# Side-chain replacements in a minibinder against a plant aminotransferase domain

The target is an aminotransferase class I/classII large domain-containing protein from Pentapetalae.

Target sequence: MGPEWVTKQVKDHVKNRDIILEALSPLGEGAVKGGEGVIYLWAKLPEQYVDDDKVVRWLATRHGVLVIPGGACGCPGHLSISLGCLTENNCKAAAERLRRGLEDLLSNGIVE

Starting binder: SESRRQMKRAMPKLREILLEVKKYLIKEYGAESEESKKKIKEKLKEAKELAFAGVQDKFDDAENN

Here is the predicted structure of the unmutated complex.
């Protein structure tokens, strides 16, 4: 039994993970890895987006959602998604933007 | 510890991206009126609050020892 503070943080990570996994579903089954004792998920982008930095900057400017580009963490062609820093309500709001951004990316590509 | 190294490595990049968001918002709304300046501030605050990046001010607190 951990302290109440530790137990609450574990519960928050699980709730946020489920919300984020649903938002990443446009990338397809098997694109997402992680959560095994780390506070991040790795979402693999389609092969034409190996330049994940460009995708992240586009998501931030056009869809108002910020994620970590995988290339900055040694894993090009991925997005790194932090699990534990947002309230449930903010996580839901950010996840909605992420899902819409990914759907837009897959349907339309990066449009200037 | 790997999580901490990843967050430390990503902080300069996250700062760069937030600056680019600011530049984009200035291009979209202009920067001359107080109303536009206020809107840009609100959008930047929102981007930080809705970030899946371990929010800058809380990075070290999330990794107790």
């Amino acid at each position: 039994m951990g302290p109440e503070w530790v137990t609450k943080q574990v519960k928050d990570h699980v709730k946020n993970r489920d919300i984020i996994l649903e938002a990443l579903s446009p990338l397809g089954e098997g694109a997402v890895k992680g959560g095994e004792g780390v506070i991040y998920l790795w979402a693999k982008l389609p092969e034409q987006y190996v330049d994940d930095d460009k995708v992240v900057r586009w998501l931030a400017t056009r869809h108002g959602v910020l994620v970590i580009p995988g290339g900055a963490c040694g894993c090009p062609g991925h997005l790194s998604i932090s699990l534990g820093c947002l309230t449930e309500n903010n996580c839901k709001a950010a996840a909605e933007r992420l899902r819409r951004g990914l759907e837009d990316l897959l349907s339309n590509g990066i449009v200037e | 510890s790997e999580s901490r190294r990843q967050m430390k490595r990503a902080m300069p990049k996250l700062r760069e991206i937030l600056l680019e968001v600011k530049k984009y918002l200035i291009k979209e709304y202009g920067a001359e009126s107080e109303e536009s300046k206020k809107k840009i501030k609100e959008k930047l605050k929102e981007a930080k609050e809705l970030a899946f990046a371990g929010v800058q001010d809380k990075f070290d607190d999330a990794e107790n020892n």

Every structure and binding effect described here is predicted by computer, and none is measured in a laboratory.

Step 1. E63→R probably makes no difference to binding. Position 63 sits in the binder's third helix, where neither glutamate nor arginine keeps up any contact with the target, which likely explains why reversing the charge matters so little. The starting design remains the parent, meaning the best design so far and the one on which the next replacement is made.

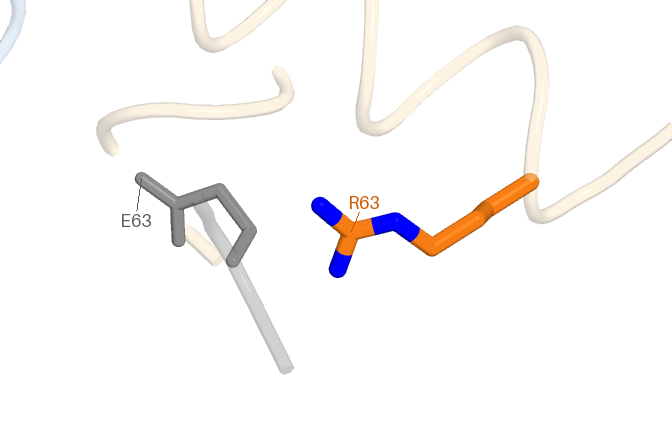
E63→R with the old side chain in gray and the new one in orange; target residues are blue in close-ups, but none is near enough to appear here. Only one of the repeated predictions is pictured each time, with dashes for its possible hydrogen bonds; a bond that most other predictions lack is treated as absent in the text.

Step 2. L50→V + A53→G in the binder is predicted to weaken binding to the target greatly. In the parent, L50 of the second helix rests against the target's N90, A93, A94 and R97, while A53 in the following loop touches the target's I68. The variant cannot be placed reliably on the target. Valine's shorter reach or glycine's extra flexibility could be responsible, and the pair is dropped.

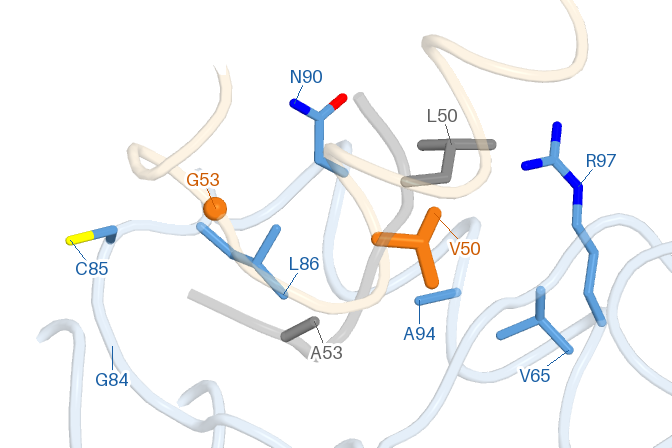
L50→V + A53→G among target residues including V65, L86, N90, A94 and R97.

Step 3. The E16→W + F52→W variant shows far poorer predicted binding. The parent's E16, in the first helix, forms a salt bridge with the target's R57. Its loop residue F52 sits in a hydrophobic pocket that includes the target's I20, V67, I81 and A94, and makes backbone hydrogen bonds to the target's L66 and S82. No dependable bound structure emerges for the variant. The lost charge, an oversized ring in the pocket or both may be to blame.

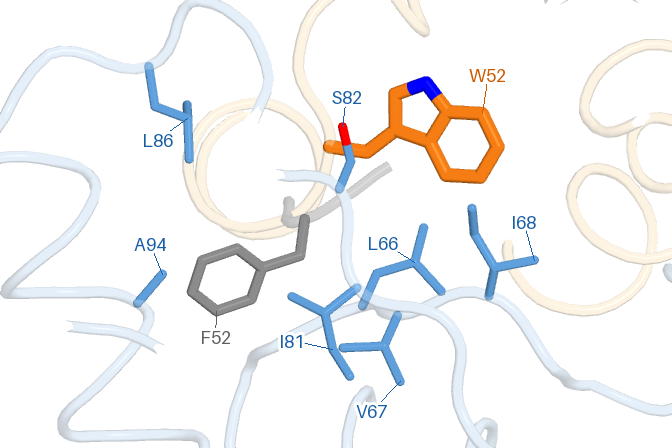
F52→W with the target's L66, V67, I81, S82, L86 and A94.

Step 4. E20→G is evaluated for its effect on binding, and the computed call is strongly unfavorable. The binder's E20 lies along the target's R57 and pairs with its positive charge. Glycine can do neither, and it also tends to loosen helices, so the first helix may lose both grip and shape. The variant's position on the target becomes uncertain, and glutamate stays.

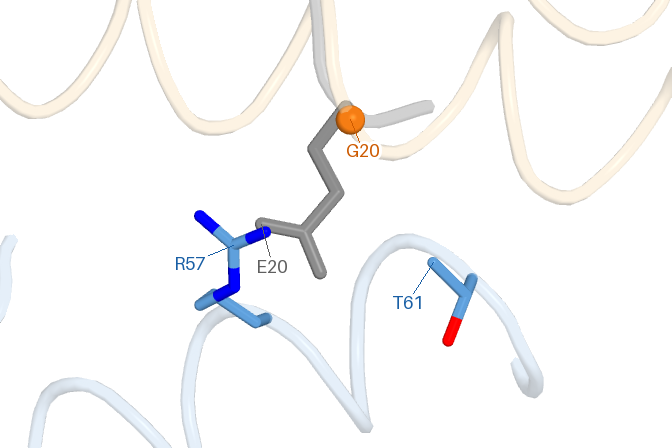
E20→G beside the target's R57 and T61.

Step 5. Incorporating S3→D + A53→M is expected to reduce affinity. Near the binder's N terminus, S3 only grazes the target's I39 and Y40, whereas aspartate settles against I39. Methionine extends the contacts of loop position 53 from the target's I68 to L66 and V67 as well. However, the binder's L14 loses its hold on L66, so the longer side chain may be displacing useful packing. Neither replacement is tested alone, and neither is kept.

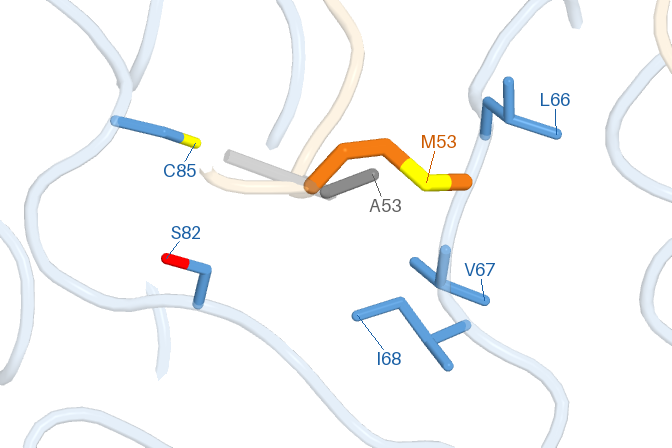
A53→M with the target's L66, V67, I68, S82 and C85.

Step 6. R9→P in the binder: likely on par with the parent in predicted binding. R9, in the first helix, just brushes the target's A72 and C73. Proline makes no lasting contact, while the binder's Q6 picks up the target's Y40. Proline usually disrupts a helix, and the contacts do not explain why it is tolerated here. The parent is unchanged.

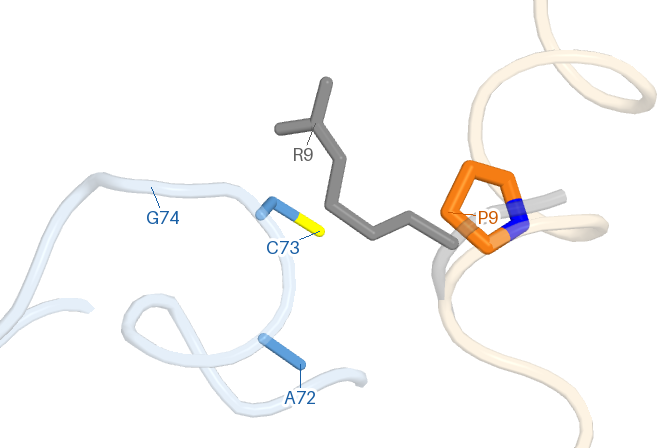
R9→P near the target's A72, C73 and G74.

Step 7. A51→Y + F52→Y probably impairs binding severely, according to the prediction. In the parent's loop, A51 leans on the target's L66 and F52 occupies the hydrophobic pocket. With both changed to tyrosine, no convincing binding arrangement is found. Position 51 may lack room for a ring, or the pocket may be a poor home for a hydroxyl group, which is costly to bury without a hydrogen-bond partner. Both replacements are discarded.

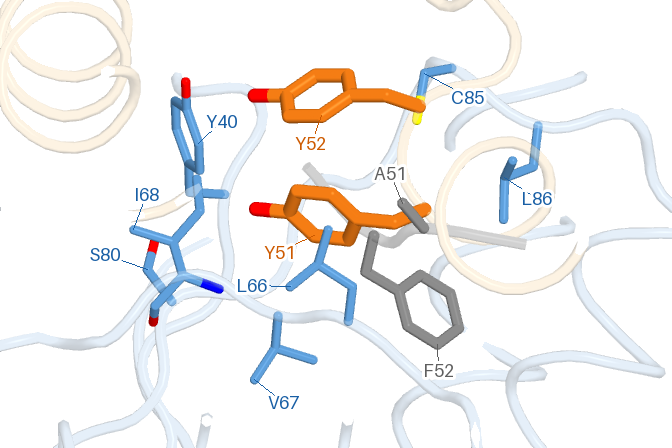
A51→Y + F52→Y laid onto the parent's pose, with the target's Y40, L66, V67, I68 and L86.

Step 8. K13→M + L50→I in the binder sharply weakens modelled binding to the target. K13 of the first helix forms a salt bridge with the target's D53 and touches P69, although it also sits near the like-charged R57. Methionine would remove the attraction along with the repulsion. Isoleucine at binder position 50 branches closer to the backbone than leucine and may fit less well against the target helix carrying A94 and R97. The variant has no trustworthy placement, so the cause stays open and the parent stands.

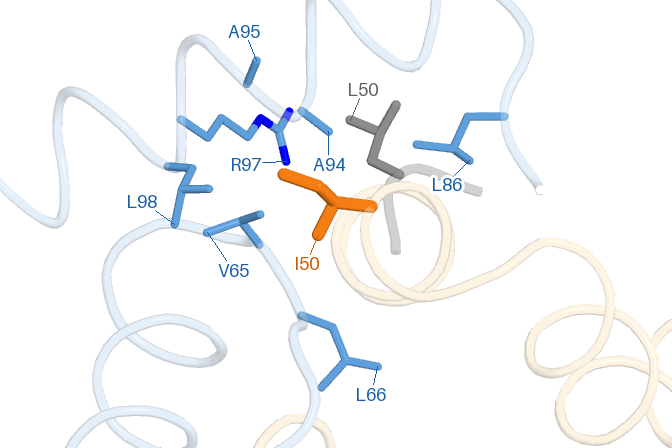
L50→I laid onto the parent's pose, with the target's V65, L66, A94, R97 and L98.

Step 9. The F52→L variant shows better predicted binding. Leucine keeps the loop's backbone hydrogen bonds to the target's L66 and S82 and still nestles against I20, V67, I81 and A94. It gives up the ring's contacts with the target's V65, L86, C91, A95 and L98, so the extent of contact does not explain the gain. A smaller, more adaptable hydrophobic side chain may simply fit with less strain. This variant becomes the parent.

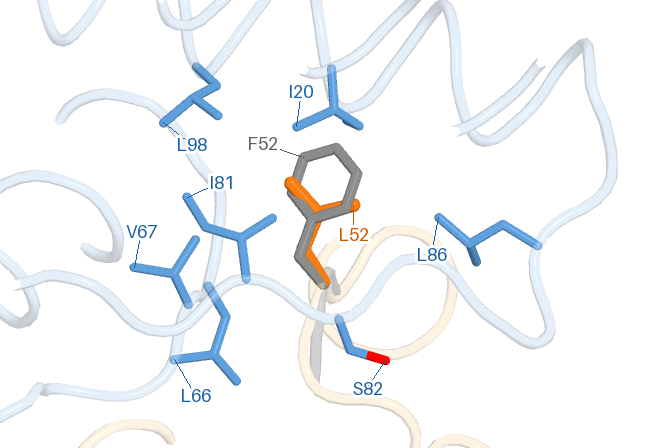
F52→L among the target's I20, L66, V67, I81, S82, L86 and L98.

Step 10. For V21→S + E49→R, the computed verdict on binding is strongly unfavorable. V21 of the first helix fits against the target's A60 and T61, which serine hardly reaches. In the second helix, arginine turns a glancing contact with the target's N90 into a hydrogen bond, and elsewhere the binder's I17 gains the target's V56. The lost hydrophobic packing plausibly outweighs these additions, though the charge reversal could also hurt. The pair is set aside.

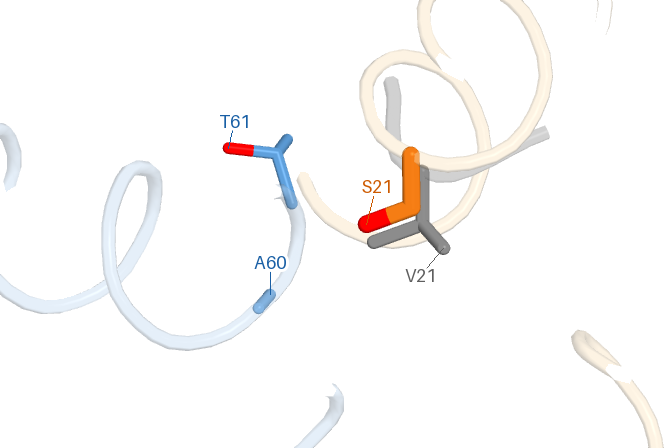
V21→S facing the target's A60 and T61.

Step 11. Incorporating G54→T + Q56→R is predicted to lower affinity. Both positions lie in the loop after the binder's second helix. G54 makes a backbone hydrogen bond to the target's S82, which threonine only skims. Q56 lightly touches the target's C85 and L86, and arginine retains just the faint C85 contact. Glycine can adopt backbone angles that threonine resists, which may explain the missing hydrogen bond, but its role is not isolated. The parent keeps its loop.

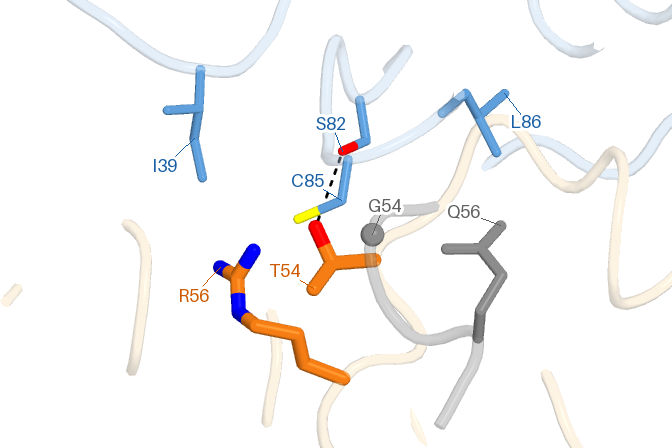
G54→T + Q56→R with the target's I39, S82, C85 and L86.

Step 12. E20→P + L52→S in the binder: predicted to be a far poorer binder than the parent. Proline touches the target's A60 but gives up the salt bridge to R57. Serine loses both the leucine's pocket contacts and its backbone hydrogen bonds. The whole binder shifts, pulling its V21 off the target's T61 and its L50 off N90 and A93, and bringing its K43 near the target's like-charged R97. Disturbing two anchors at once probably accounts for the result, and the variant is dropped.

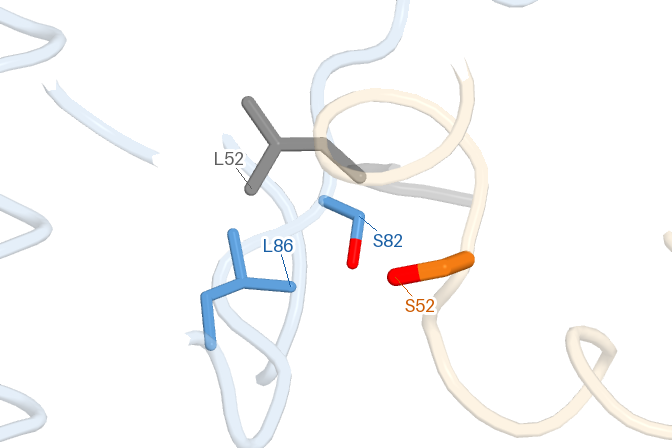
L52→S near the target's S82 and L86, with the parent laid onto the new pose.

Step 13. Q6→Y + I17→G probably impairs binding, and the predicted loss is large. The binder's Q6 rests on the target's W42 and C73, while tyrosine meets Y40, C73 and S80 and hydrogen-bonds to S80. Farther along the first helix, glycine removes the side chain that spanned the target's R57, L66 and P69. The binder's neighboring K13, L14 and E20 also lose packing, which suggests that the gap at position 17 costs more than tyrosine can repay. Neither replacement is carried forward.

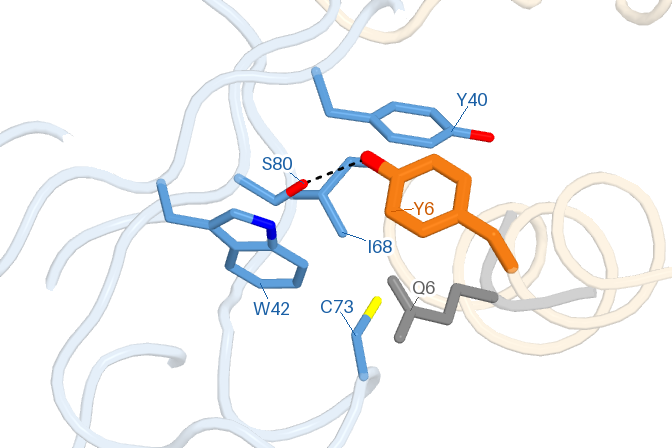
Q6→Y with the target's Y40, W42, I68, C73 and S80.

Step 14. I17→W in the binder is computed to weaken binding to the target drastically. Isoleucine fits between the target's R57, L66 and P69, but with tryptophan there the complex cannot be modelled with confidence. Both side chains are hydrophobic, so size and shape are the likely problem: a broad, rigid ring may hold the first helix off the surface. The parent retains I17.

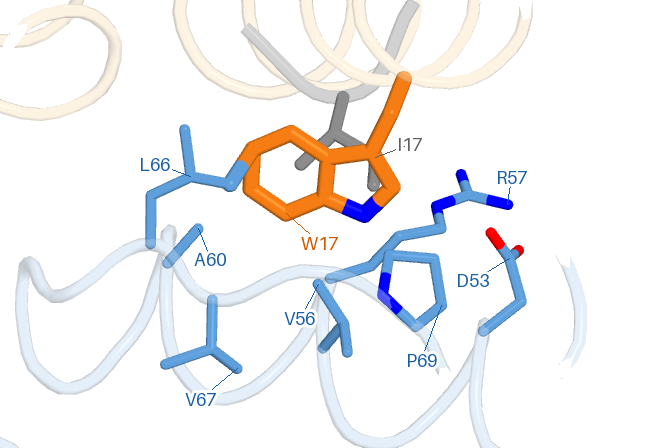
I17→W among the target's D53, V56, R57, A60, L66 and P69.

Step 15. The Q6→K + E16→W variant shows much poorer modelled binding. Lysine loses the glutamine's contact with the target's W42 and scarcely reaches C73. Tryptophan gives up the salt bridge to the target's R57 and finds no steady partner in return. E16→W also appeared in step 3, which hints that this first-helix charge matters, although another replacement accompanies it both times. The parent stays as it is.

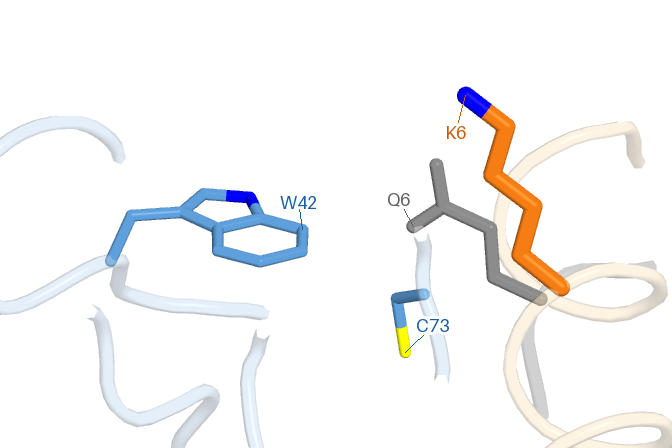
Q6→K beside the target's W42 and C73.

Step 16. E2→F + A62→I is assessed for its effect on binding, and the predicted call is strongly favorable. E2, in the binder's N-terminal loop, has no stable contact, whereas phenylalanine lies against the target's Y40, W42, I68, C73 and S80, a largely aromatic and hydrophobic patch well suited to a ring. The binder's Q6 gains a hydrogen bond to the backbone of C73. Its I17 and A53 pick up the target's V56 and L66 respectively, while its K13 leaves P69. Position 62 in the third helix stays clear of the target, so phenylalanine is the likelier contributor, though it is not tested alone. Both replacements join F52→L in the new parent.

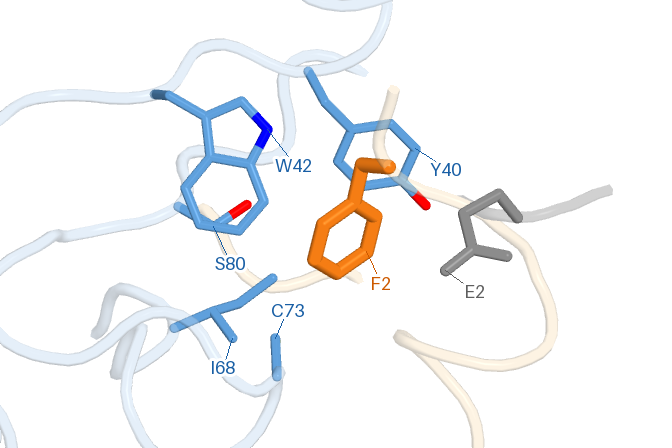
E2→F with the target's Y40, W42, I68, C73 and S80, the earlier binder laid onto the new pose.

Step 17. Incorporating M7→I + R9→V is not expected to alter affinity. In the first helix, isoleucine keeps methionine's contact with the target's I68 and adds Y40, while position 9 remains on the fringe, near the target's A72. Meanwhile the binder's F2 loses the target's S80, its Q6 loses the hydrogen bond to C73, and its I17 loses V56. Gains and losses may roughly cancel, and the pair is not adopted.

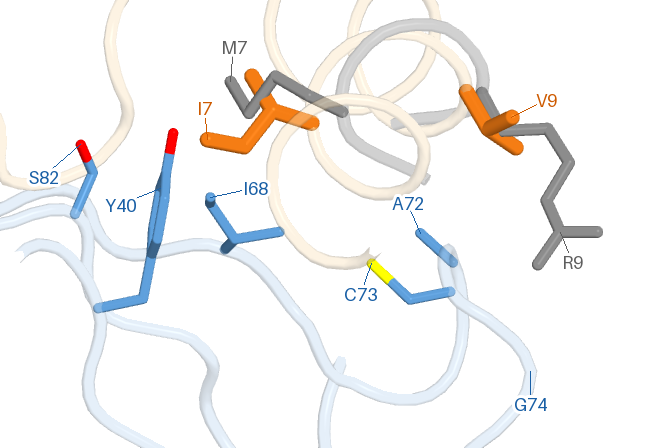
M7→I + R9→V with the target's Y40, I68, A72, C73 and G74.

Step 18. Y24→A in the binder: predicted to be about level with the parent. Y24, in the first helix, lies against the target's T61 and R62 and hydrogen-bonds to R62, while alanine only brushes T61. These contacts look useful, yet removing them costs little, perhaps because water readily replaces them at the edge of the interface. With nothing gained, tyrosine stays.

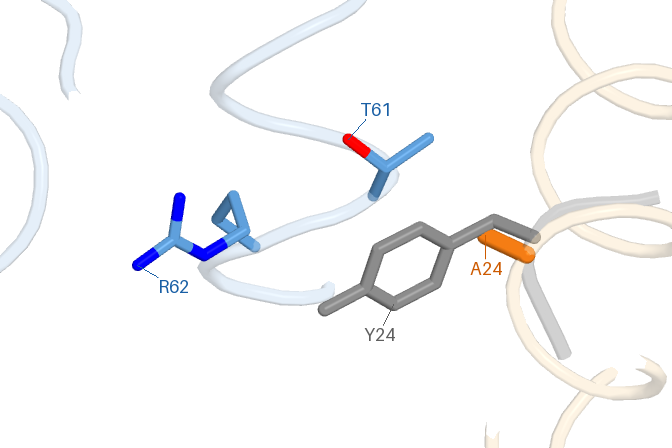
Y24→A next to the target's T61 and R62.

Step 19. L50→D + A51→I probably impairs binding, by a wide computed margin. Aspartate abandons the leucine's packing against the target's N90, A93 and R97, and instead touches L66 and hydrogen-bonds to its backbone. Isoleucine at loop position 51 contacts the target's L66 as alanine did, and the binder's M7 loses the target's I68. Placing a charge beside a hydrophobic pocket is a plausible cause, though added bulk at position 51 may contribute. Neither replacement is kept.

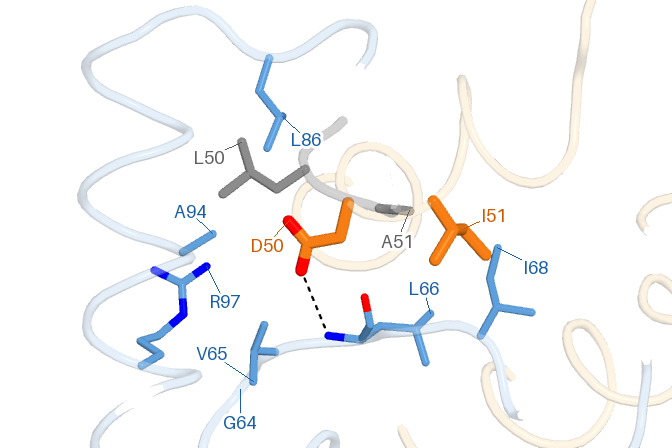
L50→D + A51→I with the target's V65, L66, I68, A94 and R97, the parent laid onto the new pose.

The best design in the series is the one from step 16, which carries E2→F + F52→L + A62→I and is predicted to bind far better than the start.

Final binder: SFSRRQMKRAMPKLREILLEVKKYLIKEYGAESEESKKKIKEKLKEAKELALAGVQDKFDDIENN

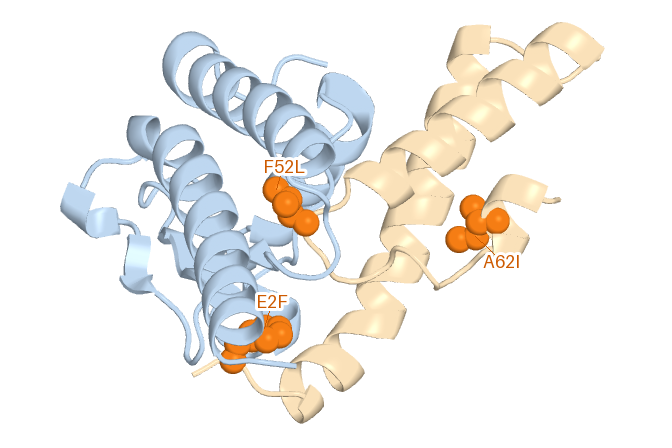
The whole final complex, with the target in pale blue, the binder in pale orange and the side chains from E2→F + F52→L + A62→I as orange spheres.

For this target, the predictions favor a binder that covers two hydrophobic sites. One is the pocket formed by the target's I20, V67, I81 and A94, where leucine at binder position 52 does better than phenylalanine and the loop backbone hydrogen-bonds to the target's L66 and S82. The other is the patch around the target's Y40, W42 and I68, which appears to reward an aromatic ring at binder position 2.

Along the binder's first helix, the favored pattern is medium-sized hydrophobic side chains at I17 and V21, with E16 and E20 pairing with the target's R57 and K13 with its D53. Single replacements support I17 and E20 most directly. Around the pocket, the predictions favor keeping the binder's L50 and the small loop residues A51, A53 and G54, although that evidence comes from paired replacements. Binder positions 7, 9, 24 and 63 tolerate the changes tried.

The predictions argue against tryptophan at binder position 17 and glycine at 20. Less directly, they also argue against large rings or serine at 52, a charge or early branching at 50, and extra bulk in the loop. More contacts do not reliably mean better predicted binding here, and a side chain that fits its space tends to fare better than one that merely touches more of the target.